# Substitutions in an antibody Fv against an IS110-like transposase domain

The target is a bacterial transposase IS110-like N-terminal domain-containing protein.

Target sequence: MTESSDYESVQVFIGVDAGKDTRHAVAVNRSGKCLFDKTLPNDETTLRLLISDLKLHGQILLVVDQPATIGA

Starting Fv, numbered sequentially along each chain: VH: EVQLVESGGGLVQPGGSLRLSCAASGFAFVELTMNWVRQAPGKGLEWVGQIGDSDNDYTTHYAESVKGRFTISRDDSKNSLYLQMNSLKTEDTAVYYCARDGFVSDSPDYWGQGTTVTVSS VL: DIVMTQTPLSLSVTPGQPASISCKSSQSLVNDDGFNLLNWVLQKPGQSPQRLIYEASDRDSGVPDRFSGSGSGTDFTLKISRVEAEDVGVYYCMQNYGDTTFGQGTKLEIK

In silico complex, binder last:
């Protein structure tokens, strides 16, 4: 789902920090403007819908940050 | 695809009450501020109010013309937005639109088809 | 409330010609991050409103590039470089700096 093979074409950068009860999602554009900074429920459907809306602003790079103590 | 479908409009006498509903689908409703906007016959658009998401503690804001008479609520489990209208006046006659804020823009970016409220004696 | 004033209130344009709509706010719409919280909305005949432009100049997805927004502070302009028949409708400026308010609308017609 990500189109990250050419970083020069990426317009929206999304980081998702997976906490134990909820997720934090932050999206920024290429100029560093924050587009989105919200706490999400731990729900796959909500994240997919968010990504779908953000794709209207250009190609996306998604980065998922796993907690060091859990996903090693 | 994004959908917003308003319902509950109708004819009501002055002083009466009416409850509007808006069913949302195709987007993360739980994450967005939701708005009601109305349009009186032959007139322009007028914002009625909004309700924030859970990150904003569902805080509501209302236009001065409806404060104390209208109440906005939401049920995230049903992807639904509501407008309770009490003490209705003839000036409240309008098409009522449900509108979501955009994820990146914090202003209404998608609007439903509207439901018509007529307040007449 | 922030008062939004549009001029003109009505425009009649020959197809292929440009159109320009002015919107003035009663106070600055620039937020702490330097963004102008001004939007343009089109309501085509018999349809619901649709947003065209946010943050003064950013086009929404699917909006033709013949639409452009400009301005800052209190003075904003929507331009259509070449008007087409599908552009007919009422154009509103809409601010989201405070509680949302709309301009009076500008009716665009083809002559």
């Amino acid at each position: 789902m990500t189109e990250s093979s050419d970083y020069e074409s990426v317009q929206v950068f999304i980081g998702v920090d997976a906490g134990k009860d909820t997720r934090h999602a932050v999206a920024v554009n290429r100029s560093g403007k924050c587009l989105f900074d919200k706490t999400l429920p731990n729900d796959e459907t909500t994240l997919r819908l968010l990504i779908s809306d953000l794709k209207l602003h250009g190609q996306i790079l998604l980065v998922v940050d796993q907690p060091a103590t859990i996903g090693a | 695809e994004v959908q917003l479908v308003e319902s509950g409009g109708g004819l009501v006498q002055p002083g009466g009450s009416l409850r509007l509903s808006c069913a949302a689908s195709g987007f993360a409703f739980v994450e967005l501020t939701m708005n009601w906007v109305r349009q009186a016959p032959g007139k322009g658009l007028e914002w009625v109010g909004q309700i924030g998401d859970s990150d904003n503690d569902y805080t509501t804001h209302y236009a001065e013309s409806v404060k104390g008479r209208f109440t906005i609520s939401r049920d995230d489990s049903k992807n639904s937005l509501y407008l309770q209208m009490n003490s209705l006046k003839t000036e409240d006659t309008a098409v009522y639109y449900c509108a979501r804020d955009g994820f990146v823009s914090d202003s209404p970016d998608y609007w439903g088809q509207g439901t018509t409220v007529t307040v007449s004696s | 409330d922030i008062v939004m004033t549009q001029t003109p209130l009505s425009l009649s344009v020959t197809p292929g010609q440009p159109a320009s709509i002015s919107c003035k706010s009663s106070q600055s719409l620039v937020n702490d991050d330097g963004f102008n919280l001004l939007n343009w909305v089109l309501q085509k005949p018999g349809q619901s409103p649709q947003r065209l432009i946010y943050e003064a100049s950013d086009r929404d997805s699917g909006v033709p590039d013949r639409f452009s927004g400009s301005g800052s502070g209190t003075d904003f302009t929507l331009k259509i470089s070449r008007v087409e028949a599908e552009d007919v409708g009422v154009y509103y400026c809409m601010q989201n700096y405070g509680d949302t308010t709309f301009g009076q609308g500008t009716k665009l017609e083809i002559k």

All structures and binding outcomes here are predictions, with no measured affinities behind them.

## Heavy Phe27 to Leu, light Ser61 to Asn

This pair of substitutions is predicted to weaken binding relative to the starting design, which remains the incumbent. Heavy Phe27 grazes target Leu49 and Asp53, while light Ser61 rests against target Leu56. The candidate cannot be placed reliably on the target, so its contacts offer no explanation.

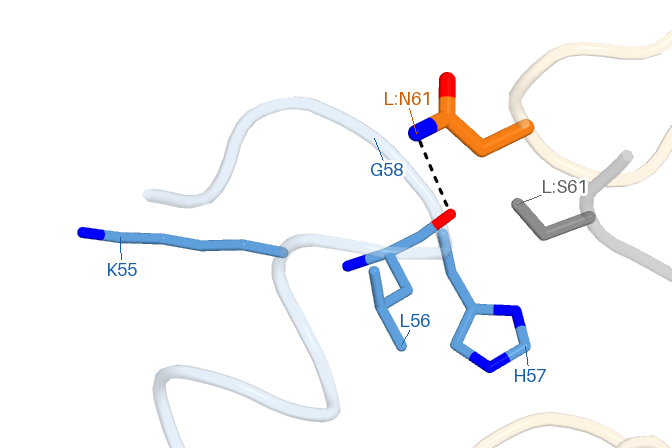
Light Ser61 to Asn, with the old side chain gray, the new one orange, and target Lys55, Leu56, His57 and Gly58 blue. The close-ups each come from a single predicted structure, whose polar contacts are dashed; the description keeps to bonds found in a majority of the models.

## Heavy Ala28 to Ile, light Phe35 to Tyr

The calculation disfavors this candidate. In the incumbent, heavy Ala28 just reaches target Thr46 and Leu49, and light Phe35 lies against target Lys33. Both side chains grow, but without a dependable model of the complex, crowding is only a guess.

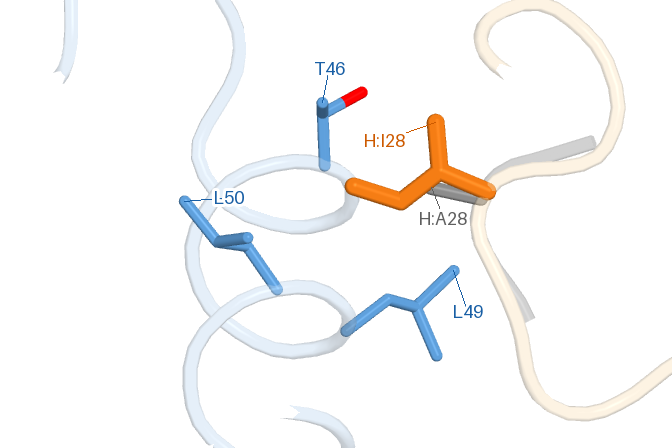
Heavy Ala28 to Ile beside target Thr46, Leu49 and Leu50.

## Heavy Phe27 to His, light Glu55 to Gln

Together these are predicted to be severely damaging. Light Glu55 forms a salt bridge with target Lys33 that neutral glutamine cannot reproduce, and histidine makes heavy position 27 more polar near target Leu49. Either could matter, but the candidate's binding geometry is uncertain.

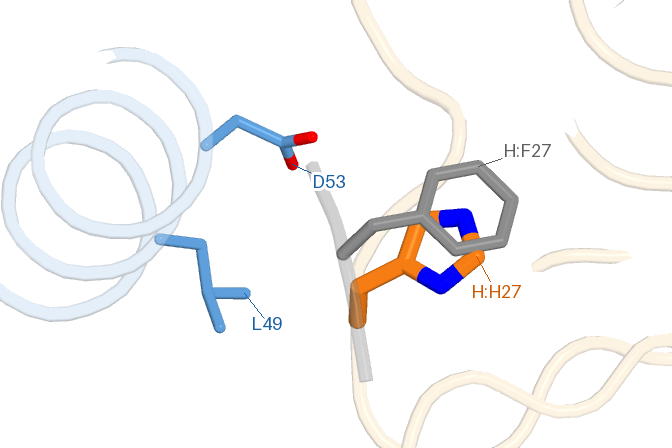
Heavy Phe27 to His, overlaid on the incumbent's pose, with target Leu49 and Asp53.

## Light Phe35 to Ser

Serine here is predicted to be tolerated, and the incumbent stays. The phenyl ring's contact with target Lys33 dwindles to a glancing one. Since binding is expected to change little, this ring probably contributes little in the starting design.

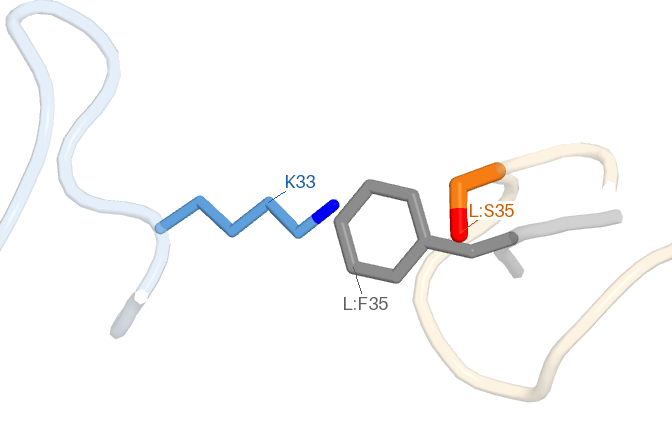
Light Phe35 to Ser next to target Lys33.

## Heavy Phe27 to Ile, heavy Asp55 to His

This combination is expected to hurt. Heavy Asp55, in CDR-H2, hydrogen-bonds to the backbone of target Thr39, and a bulkier histidine might fit that strand poorly. Heavy position 27 also loses its ring. No trustworthy pose emerges to distinguish these possibilities.

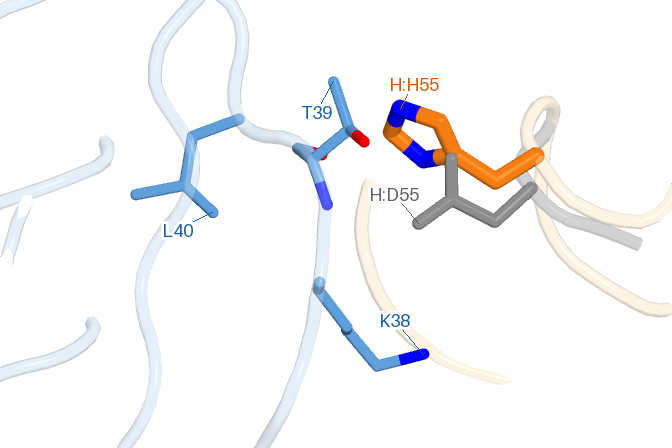
Heavy Asp55 to His, overlaid on the incumbent's pose, with target Lys38, Thr39 and Leu40.

## Heavy Ala28 to Lys, light Tyr54 to Asn

Binding is predicted to diminish sharply with this pair. Light Tyr54, a framework residue, sits against target His57, and asparagine lacks its reach and aromatic surface. Heavy Lys28 would bring a charge near target Leu49. Both explanations are tentative because the candidate's placement is unresolved.

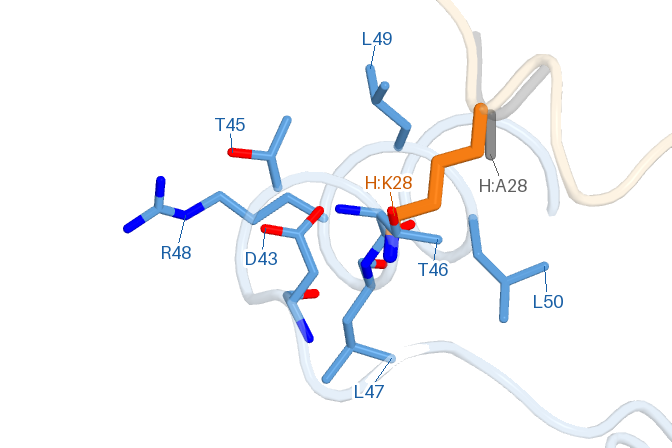
Heavy Ala28 to Lys, overlaid on the incumbent's pose, near target Thr46, Arg48, Leu49 and Leu50.

## Heavy Asp55 to Asn, heavy Phe103 to Val

These substitutions are predicted to strengthen binding, and both pass into the new incumbent. Heavy Asn55 keeps the hydrogen bond to the target Thr39 backbone and now also fits against target Lys38 and Thr39. In CDR-H3, heavy Val103 retains the contacts with target Phe36, Leu50 and Asp53 and adds Leu54. A compact hydrophobic group may settle more easily between the target's strand and helix, although this candidate does not separate the two effects.

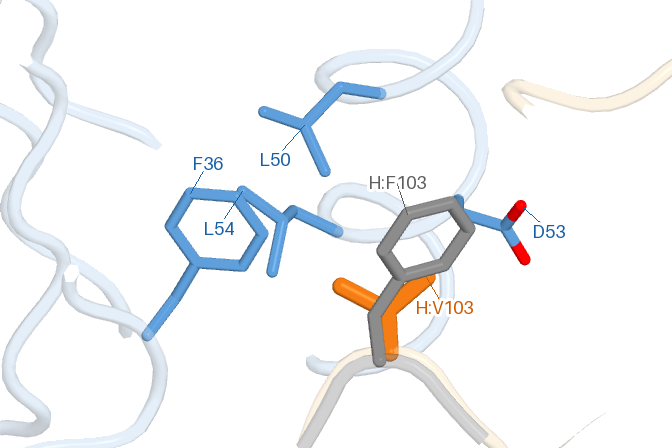
Heavy Phe103 to Val among target Phe36, Leu50, Asp53 and Leu54.

## Heavy Gly26 to Asn

Asparagine at this CDR-H1 position is favored by the calculation and joins the incumbent. Both old and new residues only brush target Leu49, so the contacts do not explain the gain. Replacing a flexible glycine might steady the loop.

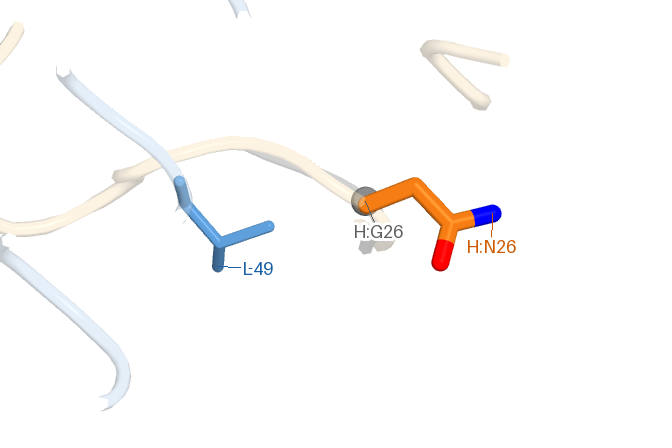
Heavy Gly26 to Asn near target Leu49.

## Heavy Glu31 to Ile, light Phe35 to Tyr

This candidate is predicted to boost binding and becomes the incumbent. Heavy Ile31 preserves the backbone hydrogen bond to target Lys38 and the contact with Leu40, and extends to target Phe36 and Leu50. Meanwhile, heavy Ala28 and Val103 give up their packing against Leu50. Light Tyr35 lies against target Lys33 as phenylalanine does. Exchanging a carboxylate for a hydrocarbon on a nonpolar patch is a plausible benefit, but neither substitution is tested alone.

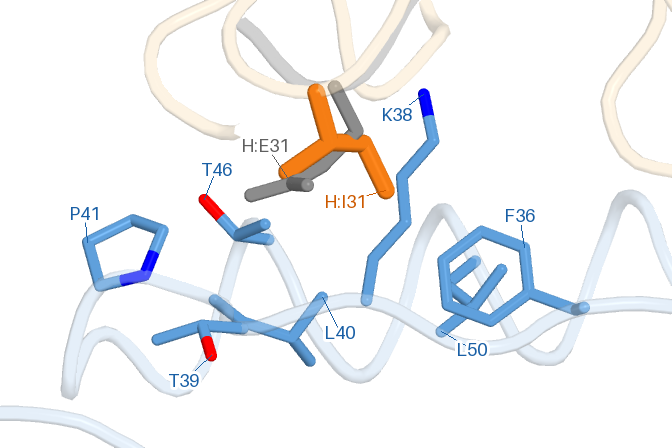
Heavy Glu31 to Ile with target residues including Phe36, Lys38, Leu40 and Leu50.

## Heavy Asn55 to Lys, light Tyr54 to Leu

The pair is expected to hurt badly. Heavy Lys55 loses the hydrogen bond to target Thr39 and scarcely reaches that residue. Light Leu54 has no lasting contact, whereas the incumbent's tyrosine hydrogen-bonds to target His57.

Target Lys38 also loses its salt bridge with heavy Asp53 and its hydrogen bond with heavy Ile31, perhaps because the new lysine repels it. Heavy Val103 takes over target Leu50 from heavy Ile31, and light Ser61 gains a hydrogen bond to the target Leu56 backbone, apparently without compensating.

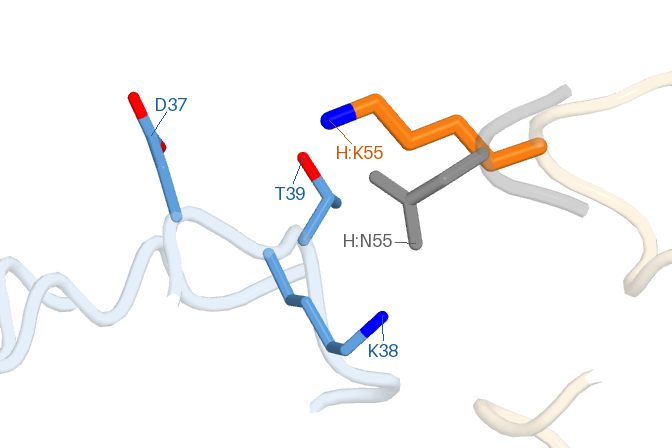
Heavy Asn55 to Lys beside target Asp37, Lys38 and Thr39.

## Heavy Ser54 to Ala, light Asp99 to Gly

The combined change is predicted to be neutral and is not carried forward. Neither position holds a persistent contact with the target before or after substitution, which fits the lack of effect.

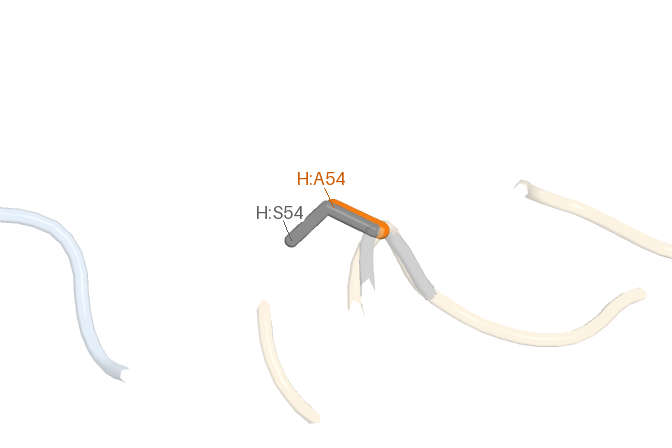
Heavy Ser54 to Ala, with no target residue close enough to be drawn.

## Heavy Val103 to Tyr, heavy Val104 to Trp

The calculation strongly disfavors these two aromatics. Heavy Tyr103 adds a contact with target Leu50 and a hydrogen bond to target Asp53. Heavy Trp104 keeps target Leu35 and His57 while reaching Val12 and Leu54, and light Ser61 gains a hydrogen bond to the target Leu56 backbone. These added contacts do not explain the loss. Fitting large rings here may strain CDR-H3.

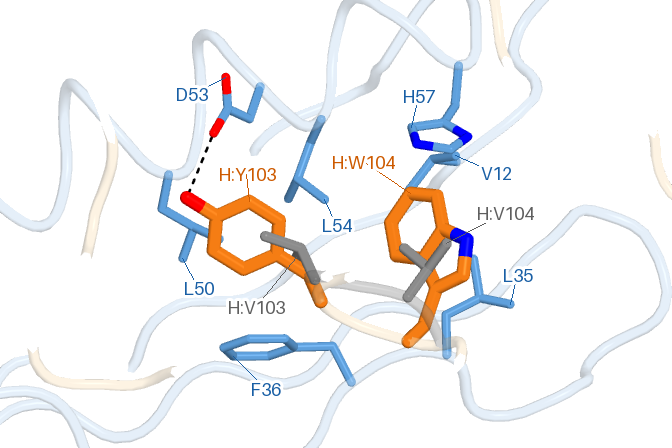
Heavy Val103 to Tyr and Val104 to Trp among target Val12, Leu35, Phe36, Leu50, Asp53, Leu54 and His57.

## Heavy Phe27 to Lys

This substitution alone is predicted to weaken binding greatly. Phenylalanine skims target Leu49 and Asp53, while lysine skims only Leu49 and forms no salt bridge. So small a contact change hardly accounts for the result. The phenyl ring may support the shape of CDR-H1, which would also fit the disfavored candidates carrying leucine, histidine or isoleucine here.

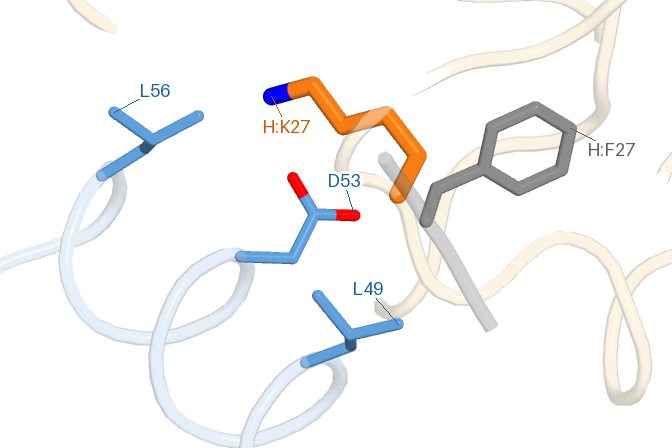
Heavy Phe27 to Lys near target Leu49, Asp53 and Leu56.

## Heavy Asn55 to Asp, light Tyr54 to Val

This candidate is predicted to be damaging. Heavy Asp55 still touches target Thr39 and bonds to its backbone, but no longer rests against target Lys38. Light Val54 loses tyrosine's hydrogen bond to target His57 and finds no stable replacement. Either loss could contribute.

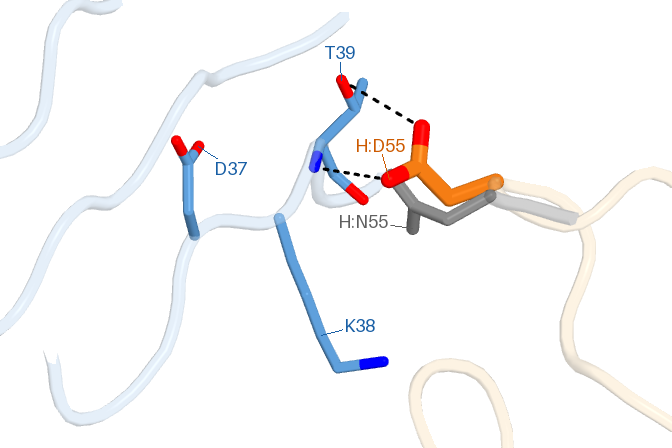
Heavy Asn55 to Asp alongside target Asp37, Lys38 and Thr39.

## Heavy Val30 to Ile, heavy Val103 to Tyr

Enlarging both valines is predicted to diminish binding steeply. Heavy Ile30 meets target Pro41 just as valine does. Heavy Tyr103 gains target Leu50 but loses Leu54, and heavy Ile31 is parted from Leu50. The ring may intrude on the isoleucine's space, though a cost from position 30 cannot be excluded.

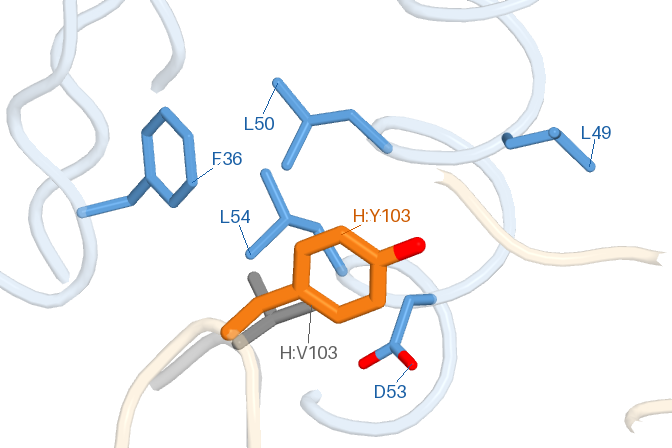
Heavy Val103 to Tyr with target Phe36, Leu49, Leu50, Asp53 and Leu54.

## Heavy Val104 to Ile

Isoleucine is predicted to be tolerated, with no clear gain, so the incumbent keeps valine. Both side chains nestle against target Leu35 and His57. The site seems to have room for an extra carbon without rewarding it.

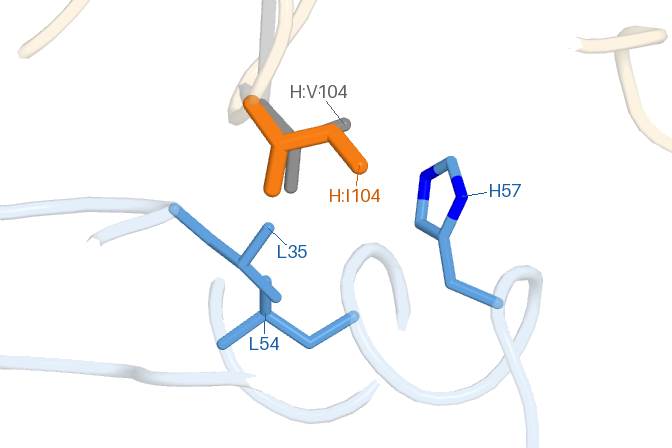
Heavy Val104 to Ile beside target Leu35, Leu54 and His57.

## Heavy Asn55 to Asp, heavy Val103 to Trp

This combination is heavily disfavored by the calculation. Heavy Asp55 adds a hydrogen bond to target Thr39 but loses asparagine's packing along the strand. Heavy Trp103 reaches target Leu50 and hydrogen-bonds to target Asp53, yet leaves Phe36 and Leu54. Heavy Ile31 also loses target Phe36 and Leu50. The new polar bonds appear to be a poor exchange for the disrupted hydrophobic cluster.

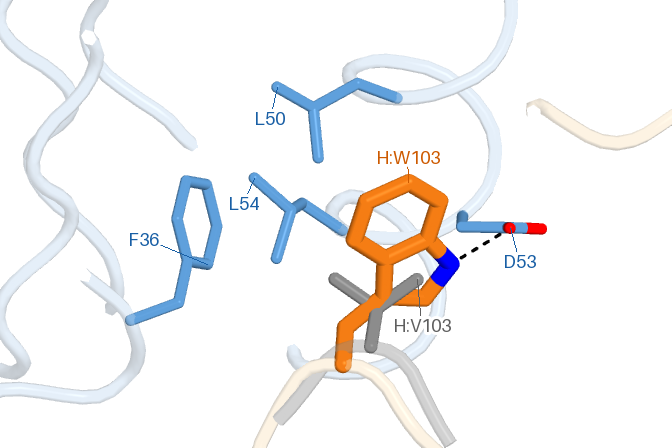
Heavy Val103 to Trp among target Phe36, Leu50, Asp53 and Leu54.

## Heavy Ala28 to Pro, light Asp58 to Ile

The pair is expected neither to help nor to hurt, and the incumbent stands. Heavy Pro28 sits more firmly on target Leu49 and Leu50 than alanine does, while light position 58 stays at the fringe of target Lys33. The closer packing brings no evident net benefit.

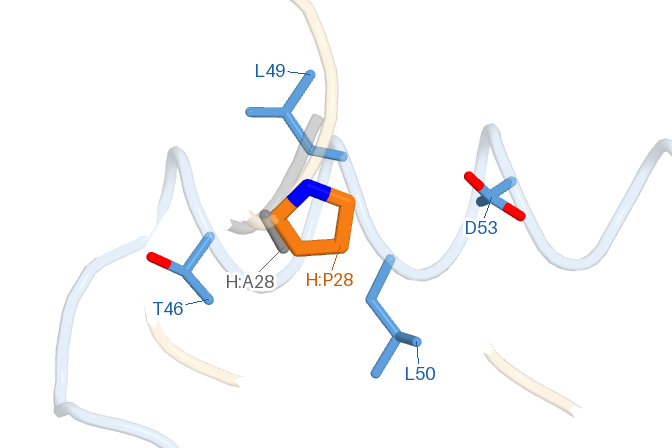
Heavy Ala28 to Pro near target Thr46, Leu49, Leu50 and Asp53.

## The resulting design

The best design in the series carries heavy Gly26 to Asn, Glu31 to Ile, Asp55 to Asn and Phe103 to Val, together with light Phe35 to Tyr. The calculation favors it over the start by a wide margin, and its interface is modelled with confidence.

Final sequence: VH: EVQLVESGGGLVQPGGSLRLSCAASNFAFVILTMNWVRQAPGKGLEWVGQIGDSNNDYTTHYAESVKGRFTISRDDSKNSLYLQMNSLKTEDTAVYYCARDGVVSDSPDYWGQGTTVTVSS VL: DIVMTQTPLSLSVTPGQPASISCKSSQSLVNDDGYNLLNWVLQKPGQSPQRLIYEASDRDSGVPDRFSGSGSGTDFTLKISRVEAEDVGVYYCMQNYGDTTFGQGTKLEIK

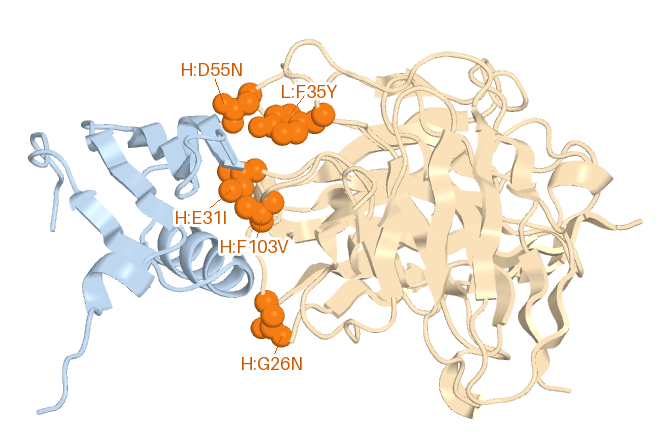
The whole final complex, with the target pale blue, the binder pale orange and the side chains that differ from the start as orange spheres.

## What this target wants from a binder

The predictions favor compact, branched hydrophobic side chains where the target's strands meet its helix. Heavy Ile31 covers target Phe36, Leu40 and Leu50, and heavy Val103 meets target Phe36, Asp53 and Leu54. Valine or isoleucine at heavy position 104 suits target Leu35 and His57, while heavy Val30 rests on target Pro41.

Around this patch, the favored design supplies polar partners. Heavy Asn55 and Ile31 make backbone hydrogen bonds with target Thr39 and Lys38, respectively, and light Tyr54 hydrogen-bonds to target His57. Salt bridges join light Glu55 to target Lys33, heavy Asp53 to target Lys38, and heavy Arg100 to target Asp53, although those two heavy residues are never varied. At the edge, the calculation prefers heavy Asn26 and Phe27 despite their faint contacts.

The predictions argue against large aromatics at heavy position 103, lysine at heavy position 55, and replacing light Tyr54 or Glu55, though all of that evidence comes from paired substitutions. Lysine at heavy position 27 is strongly disfavored on its own. Added bulk is not expected to help merely because it touches more of the target.